# Substitutions in a nanobody against an Acidobacteriaceae PE domain-containing protein

Our target is a PE domain-containing protein from Acidobacteriaceae, possibly a single domain of it.

Target sequence: MSREINITVGSDTAATQLRQDFDELIARVNGDMMFQSIQADDPVSVEAAVTNAERSIDAHLREFTENGALQSLAGEIKQQFRESIEAQAKAAAQYAR

Starting nanobody, numbered sequentially along the chain: QVQLVESGGGLVQAGGSLRLSCGASGTSSSINGAGWYRQASGKQRELVASIDSNGNTDYADSVKGRFTISRDNAKNTVYLQMNSLKPEDTAVYYCKALLQSGFDFRFYWGQGTQVTVSS

Computed backbone of the complex, before any changes:
């Protein structure tokens, strides 16, 4: 008797699906964000870019409704995009000064 | 230390061509999506071209038909082919990329490469 796959059924498949769906979500949101103009010294402009990223995340998450693990990462994903946008704005403002 | 490294800039006469490269170093993270930006002296940085992880591209109107963004995933590198260069294209060109490893991702900027187009 041969045992070629020793996995916890669903767990390995779920982990693979989570990684694939996460990568696709990030790519779609990143694509939306590439065209945003940010006035680095204007906090309203920076917050608007963050809001737009959060909207893009929520919109694209609707395409992954069966992936509960991905849905549960929404807050972390939003936080990472916020930190990246704020760092980008801070660097640009420092340079422009 | 993770860095994006631009290369290929320089001085070229109007009508000429240059090819810019942007590679990630100091990391095993892959480029998810990337863009080329430029900043002329005294002006704000503007997006010139972008490419997503699926290879879809977009361009600023001022460079459509003259510039082509591309990627080589095996080399973890993004390129900007610039043809029919004009003096107005003179700027520092920056690469921006989202680098990703598993569930970790972060934007990085390169330090820039100067492109000077003389009449």
């Amino acid at each position: 008797m041969s045992r070629e796959i020793n996995i916890t059924v669903g767990s390995d498949t779920a982990a693979t699906q989570l990684r694939q769906d996460f990568d696709e979500l990030i790519a779609r949101v990143n694509g939306d964000m590439m065209f945003q103009s940010i006035q680095a010294d204007d906090p309203v402009s920076v917050e608007a870019a963050v809001t737009n990223a959060e909207r893009s995340i929520d919109a694209h998450l609707r395409e992954f409704t069966e992936n509960g693990a991905l849905q549960s990462l929404a807050g972390e994903i939003k936080q990472q995009f916020r930190e990246s946008i704020e760092a980008q704005a801070k660097a640009a403002a420092q340079y422009a000064r | 230390q993770v860095q994006l490294v631009e290369s290929g800039g320089g001085l070229v006469q109007a009508g000429g061509s240059l090819r810019l490269s942007c590679g990630a170093s100091g990391t095993s993270s892959s480029i998810n999506g990337a863009g080329w930006y430029r900043q002329a002296s005294g002006k704000q940085r503007e997006l010139v071209a972008s490419i997503d992880s699926n290879g879809n591209t977009d361009y600023a109107d001022s460079v459509k038909g003259r510039f082509t963004i591309s990627r080589d995933n095996a080399k973890n590198t993004v390129y900007l082919q610039m043809n029919s260069l004009k003096p107005e294209d003179t700027a520092v060109y920056y690469c921006k990329a989202l680098l990703q490893s598993g569930f970790d991702f972060r934007f990085y900027w390169g330090q820039g490469t100067q492109v000077t187009v003389s009449s």

Every structure and binding change we discuss is a computational prediction, not an experimental observation.

## Trial 1: Phe103→Tyr

We begin in the nanobody's CDR3, where Phe103→Tyr is predicted to be strongly deleterious. The phenylalanine rests against the target's helical residues Leu18, Arg19 and Phe22. With tyrosine, no reliable binding arrangement emerges, perhaps because the added hydroxyl fits poorly on this greasy surface. The starting design remains the current lead.

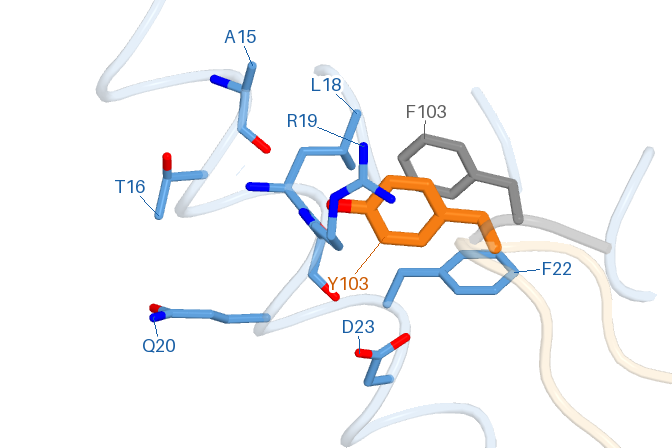
Phe103→Tyr overlaid on the earlier pose near Leu18, Arg19 and Phe22, with the old side chain gray, the new one orange and target residues blue. These views use one predicted model apiece and draw its polar contacts as dashes; the text follows the consensus of the predictions, so the two can differ.

## Trial 2: Leu98→Thr

Leu98→Thr, also in CDR3, is expected to give a weaker binder. Leucine packs against the target's Ile26 and Asn30, whereas threonine only hydrogen-bonds to Asn30. Elsewhere, binder Asn54 gains a hydrogen bond to target Glu24 and binder Gln100 meets target Phe22, while binder Asn32 leaves target Ala27. The gains apparently cannot repay the lost packing.

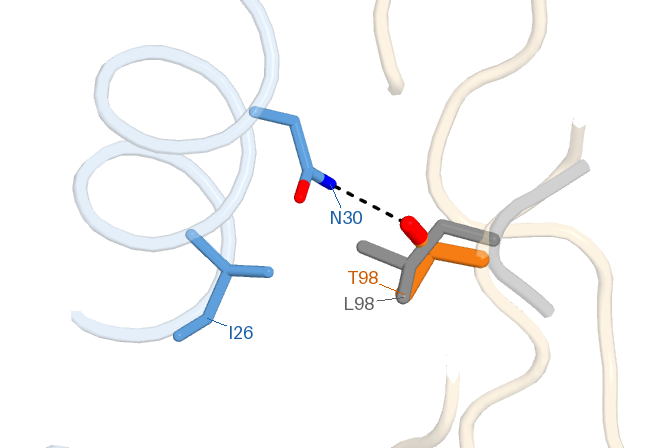
Leu98→Thr beside target Ile26 and Asn30.

## Trial 3: Phe105→Arg

Phe105→Arg is predicted to destabilize the complex severely. This CDR3 ring nestles among the target's Phe22, Ile26, Gln80 and Phe81, and its backbone hydrogen-bonds to Gln80. The arginine variant cannot be placed reliably. Burying a charge in so hydrophobic a site is probably costly.

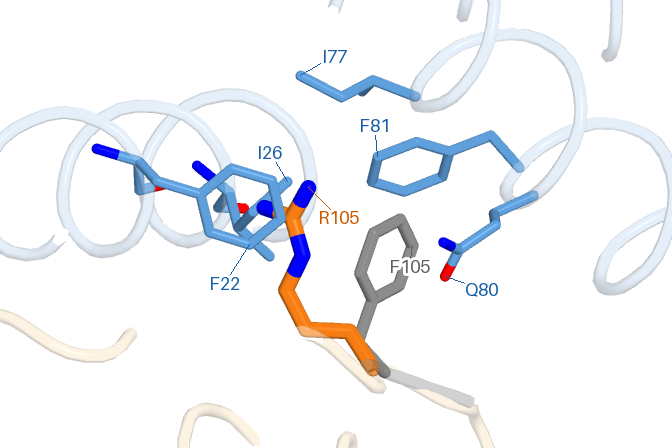
Phe105→Arg overlaid on the earlier pose, with target Phe22, Ile26, Gln80 and Phe81.

## Trial 4: Ala34→Met

In CDR1, Ala34→Met is predicted to be highly deleterious. The binder's alanine just grazes the target's Met34, and lengthening it leaves the binding geometry uncertain. A light contact need not mean there is room to spare.

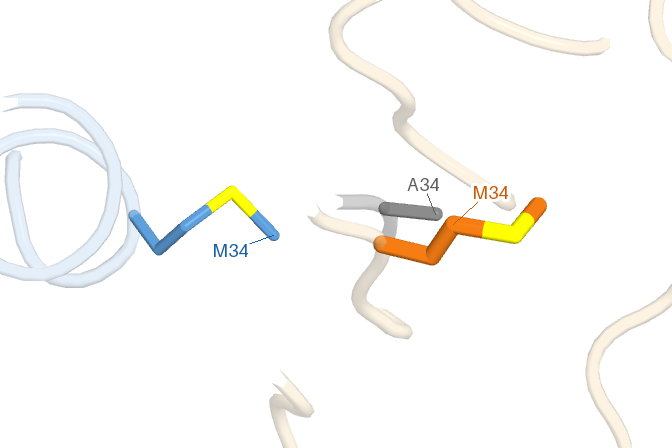
Binder Ala34→Met next to target Met34.

## Trial 5: Leu98→Gln

With Leu98→Gln, we expect a much weaker binder. Leucine's packing on target Ile26 and Asn30 gives way to an unsettled complex. As with threonine, a polar group seems a poor replacement for hydrocarbon beside Ile26.

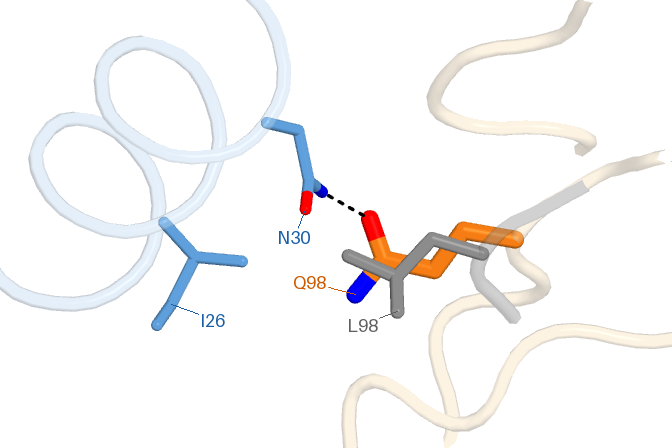
Leu98→Gln with target Ile26 and Asn30.

## Trial 6: Asn32→Trp

A large destabilization is predicted for Asn32→Trp in CDR1. Asparagine lies against Ala27 on a target helix, while the tryptophan variant finds no convincing fit. The indole may be too bulky for that spot.

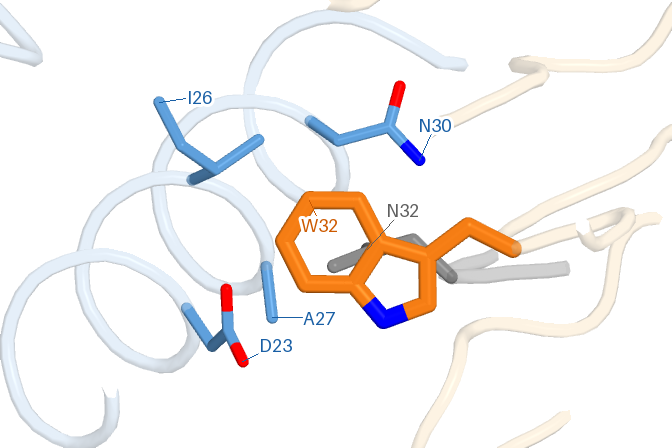
Asn32→Trp near target Asp23, Ile26, Ala27 and Asn30.

## Trial 7: Asp104→Phe

Asp104→Phe, back in CDR3, is predicted to be strongly deleterious. The aspartate only brushes the target's Gln80, yet a ring here leaves the nanobody without a dependable position. So faint a contact does not explain the loss.

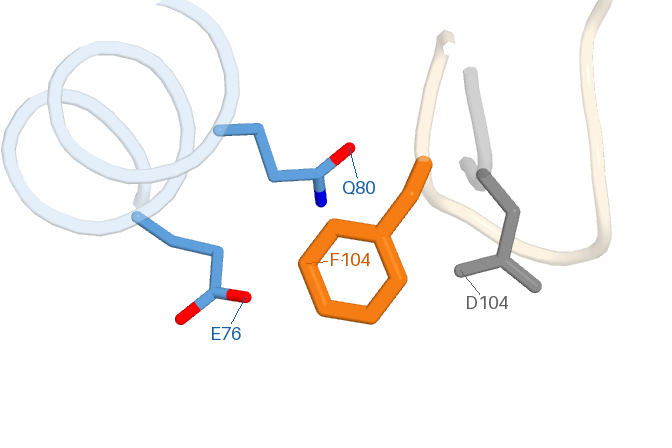
Asp104→Phe overlaid on the earlier pose, near target Glu76 and Gln80.

## Trial 8: Phe105→Tyr

Phe105→Tyr is expected to yield a far weaker binder. The original ring sits among target Phe22, Ile26, Gln80 and Phe81, and adding a hydroxyl is enough to make the docking unreliable. That hydroxyl may lack both space and a hydrogen-bonding partner.

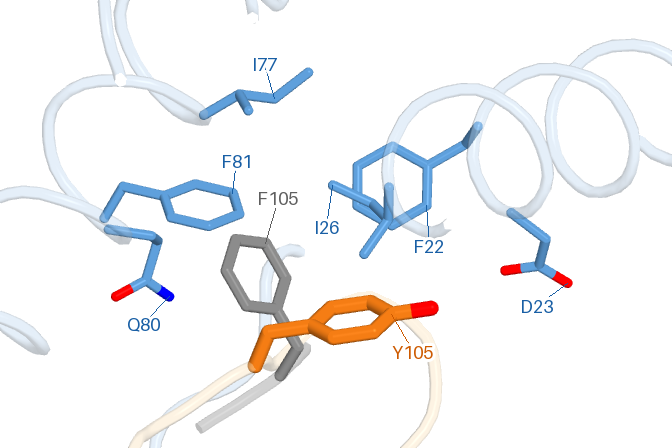
Phe105→Tyr among target Phe22, Ile26, Ile77, Gln80 and Phe81.

## Trial 9: Phe105→His

Phe105→His is predicted to destabilize the complex greatly, and no trustworthy arrangement is found. Histidine is aromatic, but smaller and more polar, so it presumably cannot reproduce phenylalanine's packing against target Phe22, Ile26 and Phe81.

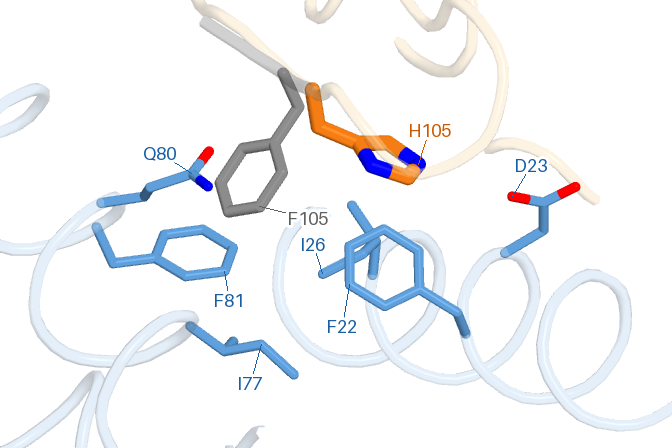
Phe105→His overlaid on the earlier pose, with target Phe22, Ile26 and Phe81.

## Trial 10: Phe105→Ser

For Phe105→Ser, the prediction is strongly deleterious, with the complex poorly defined. Serine could in principle keep the backbone hydrogen bond to target Gln80, but it would leave the ring's hydrophobic pocket mostly empty.

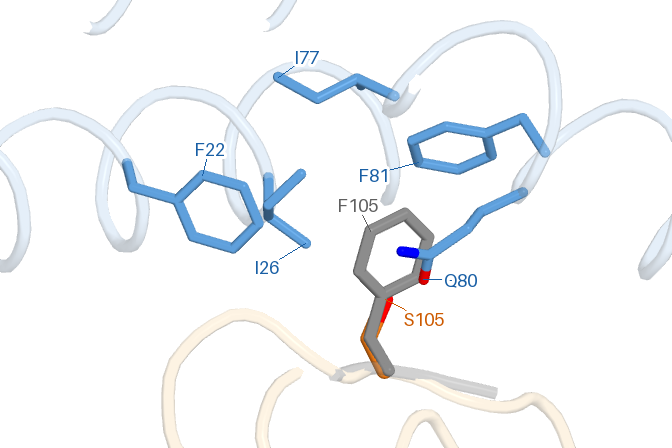
Phe105→Ser overlaid on the earlier pose, with target Phe22, Ile26, Gln80 and Phe81.

## Trial 11: Phe103→Leu

Phe103→Leu is expected to make a much weaker binder. Leucine is still hydrophobic, yet the variant has no secure placement. Taken with the tyrosine result, this suggests that target Leu18, Arg19 and Phe22 favor a flat, wholly nonpolar ring.

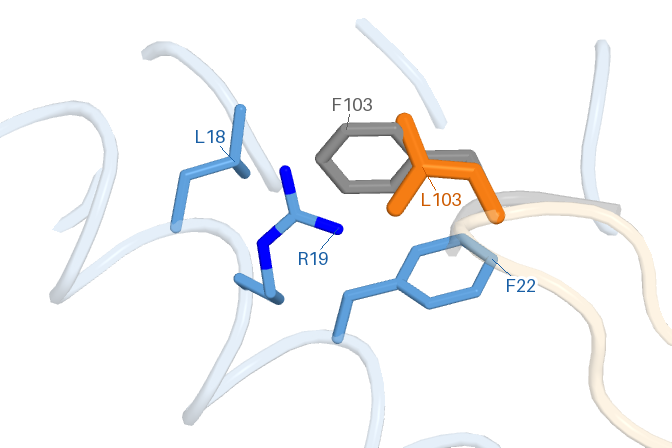
Phe103→Leu overlaid on the earlier pose, with target Leu18, Arg19 and Phe22.

## Trial 12: Leu98→His

Leu98→His is predicted to be severely deleterious. We cannot say with confidence where this variant sits. Like threonine and glutamine, histidine is more polar than leucine and differently shaped, which probably spoils the packing on target Ile26 and Asn30.

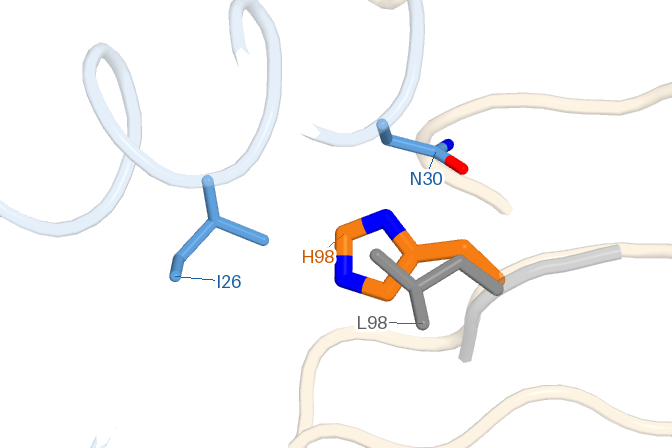
Leu98→His overlaid on the earlier pose, with target Ile26 and Asn30.

## Trial 13: Asn54→Tyr

In CDR2, Asn54→Tyr is predicted to be beneficial. Both side chains make only glancing contact with the target's Glu24. Farther away, binder Phe107 gains packing on target Met33, but the contacts offer no clear explanation for the improvement. This variant becomes the current lead, and Tyr54 is carried forward.

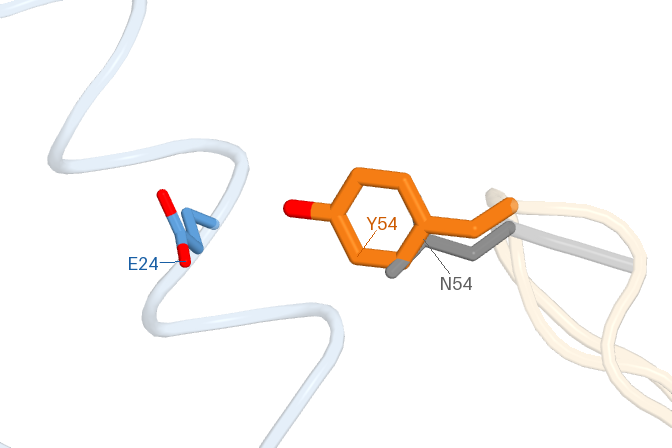
Asn54→Tyr beside target Glu24.

## Trial 14: Asp104→Arg

Asp104→Arg is predicted to stabilize the complex. In the current lead, aspartate skims the target's Glu4, Ile5 and Gln80. Arginine reaches along the target's N-terminal loop, packing against Ser2 and Ile5 and hydrogen-bonding to the backbone of Arg3. Its length and hydrogen-bond donors plausibly suit an exposed backbone, and reversing the charge near Glu4 may help.

Meanwhile, binder Phe107 trades target Met33 for Ser84, and binder Asn32 and Gly33 lose their hydrogen bonds to target Asn30. The current lead now carries both Tyr54 and Arg104.

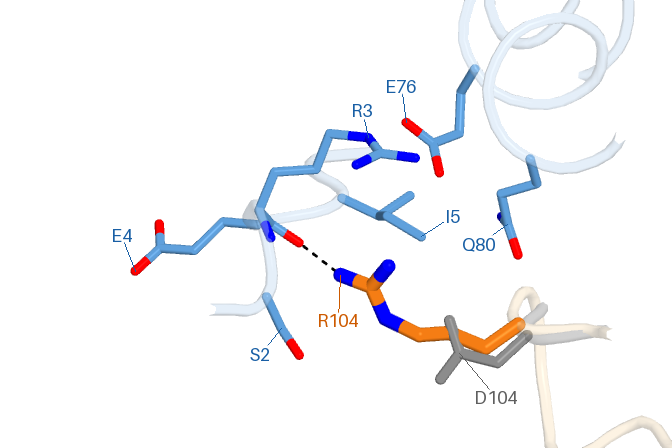
Asp104→Arg with target Ser2, Arg3, Glu4, Ile5 and Gln80.

## Trial 15: Phe107→Met

We expect a far weaker binder from Phe107→Met in CDR3. Phenylalanine lies on the target's helical Ser84, Ile85 and Gln88, with its backbone hydrogen-bonded to Ser84 and Gln88. Methionine yields no reliable complex, perhaps because a flexible chain cannot replace the broad, rigid ring.

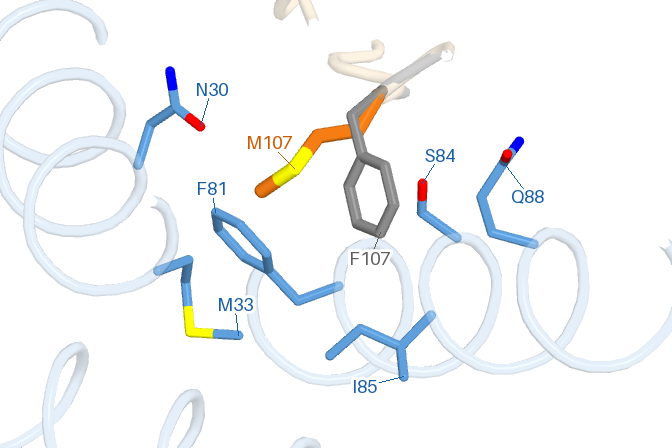
Phe107→Met overlaid on the earlier pose, with target Ser84, Ile85 and Gln88.

## Trial 16: Gly33→Glu

Gly33→Glu in CDR1 is predicted to be highly destabilizing. Glycine sits in light contact with target Asn30 and Met34. The variant binds in a different orientation, with glutamate just grazing Ala96 near the target's C-terminus. The original arrangement may have no room for a long, charged side chain.

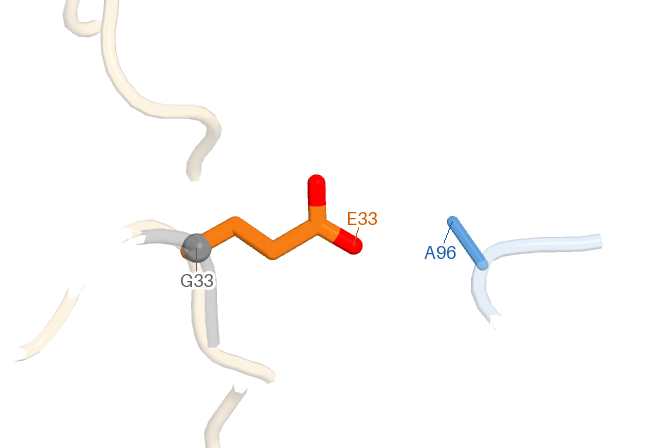
Gly33→Glu near target Ala96, with the old binder overlaid on the new pose.

## Trial 17: Phe105→Leu

Phe105→Leu is predicted to be strongly deleterious. Leucine keeps the packing on target Phe22, Ile26 and Phe81 and the backbone hydrogen bond to Gln80, but no longer packs against Ile77 or Gln80. Neighboring Arg104 also loses its packing on target Ile5. New hydrogen bonds, from binder Tyr54 to target Glu24 and binder Trp109 to target Gln88, do not compensate. The pocket seems to need phenylalanine's size and shape as well as its hydrophobicity.

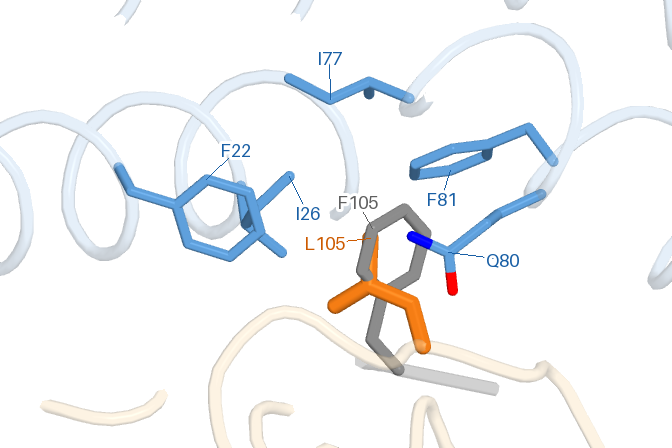
Phe105→Leu among target Phe22, Ile26, Ile77, Gln80 and Phe81.

## Trial 18: Arg104→Phe

A much weaker binder is expected from Arg104→Phe. It removes the side chain that packs on target Ser2 and Ile5 and hydrogen-bonds to Arg3, and the binding mode becomes uncertain. Phenylalanine also fared worse than aspartate here, so this position may prefer a polar tip.

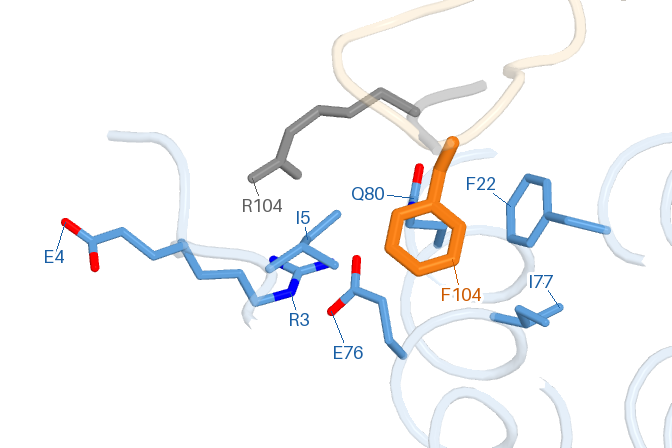
Arg104→Phe overlaid on the earlier pose, near target Arg3, Glu4, Ile5 and Gln80.

## Trial 19: Arg106→Leu

Arg106→Leu in CDR3 is predicted to be deleterious. Arginine only brushes target Ser84 and Ala87, whereas leucine packs against Ser84, and binder Tyr54 gains packing and a hydrogen bond with target Glu24. These added contacts leave the loss unexplained, and the current lead keeps Arg106.

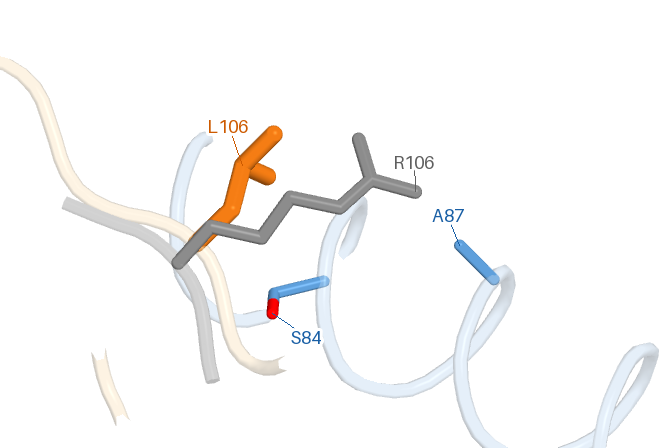
Arg106→Leu beside target Ser84 and Ala87.

## What this target wants from a binder

The best design carries Asn54→Tyr and Asp104→Arg. It is expected to be a much stronger binder than the starting nanobody, although its modelled interface is only moderately confident.

Final sequence: QVQLVESGGGLVQAGGSLRLSCGASGTSSSINGAGWYRQASGKQRELVASIDSYGNTDYADSVKGRFTISRDNAKNTVYLQMNSLKPEDTAVYYCKALLQSGFRFRFYWGQGTQVTVSS

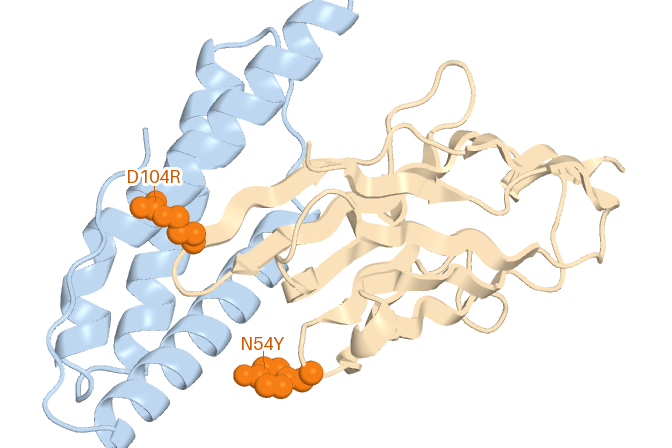
The final complex, with the target pale blue, the binder pale orange and the substituted side chains as orange spheres.

The predictions favor an interface carried by phenylalanines in CDR3. Phe103 covers the target's Ile7, Leu18, Arg19 and Phe22. Phe105 fills the pocket of target Phe22, Ile26, Ile77, Gln80 and Phe81, and Phe107 lies along target Ser84, Ile85 and Gln88. Every replacement tried for these rings, even a conservative one, is predicted to be very costly.

Around that core, the predictions favor nonpolar leucine at binder position 98, arginine at 104 to reach the target's N-terminal loop, and, for less clear reasons, tyrosine at 54 and arginine at 106. Binder Gln100 hydrogen-bonds to target Asp23, and framework Tyr37, Leu47 and Trp109 meet target Met34, Phe35 and Gln88 respectively, though none of these binder positions was varied.

The predictions argue against polar groups at binder positions 98, 103 and 105, phenylalanine at 104, and larger side chains at 32 to 34 in CDR1. They also suggest that extra hydrogen bonds are a poor trade for well-fitted hydrophobic packing on this target.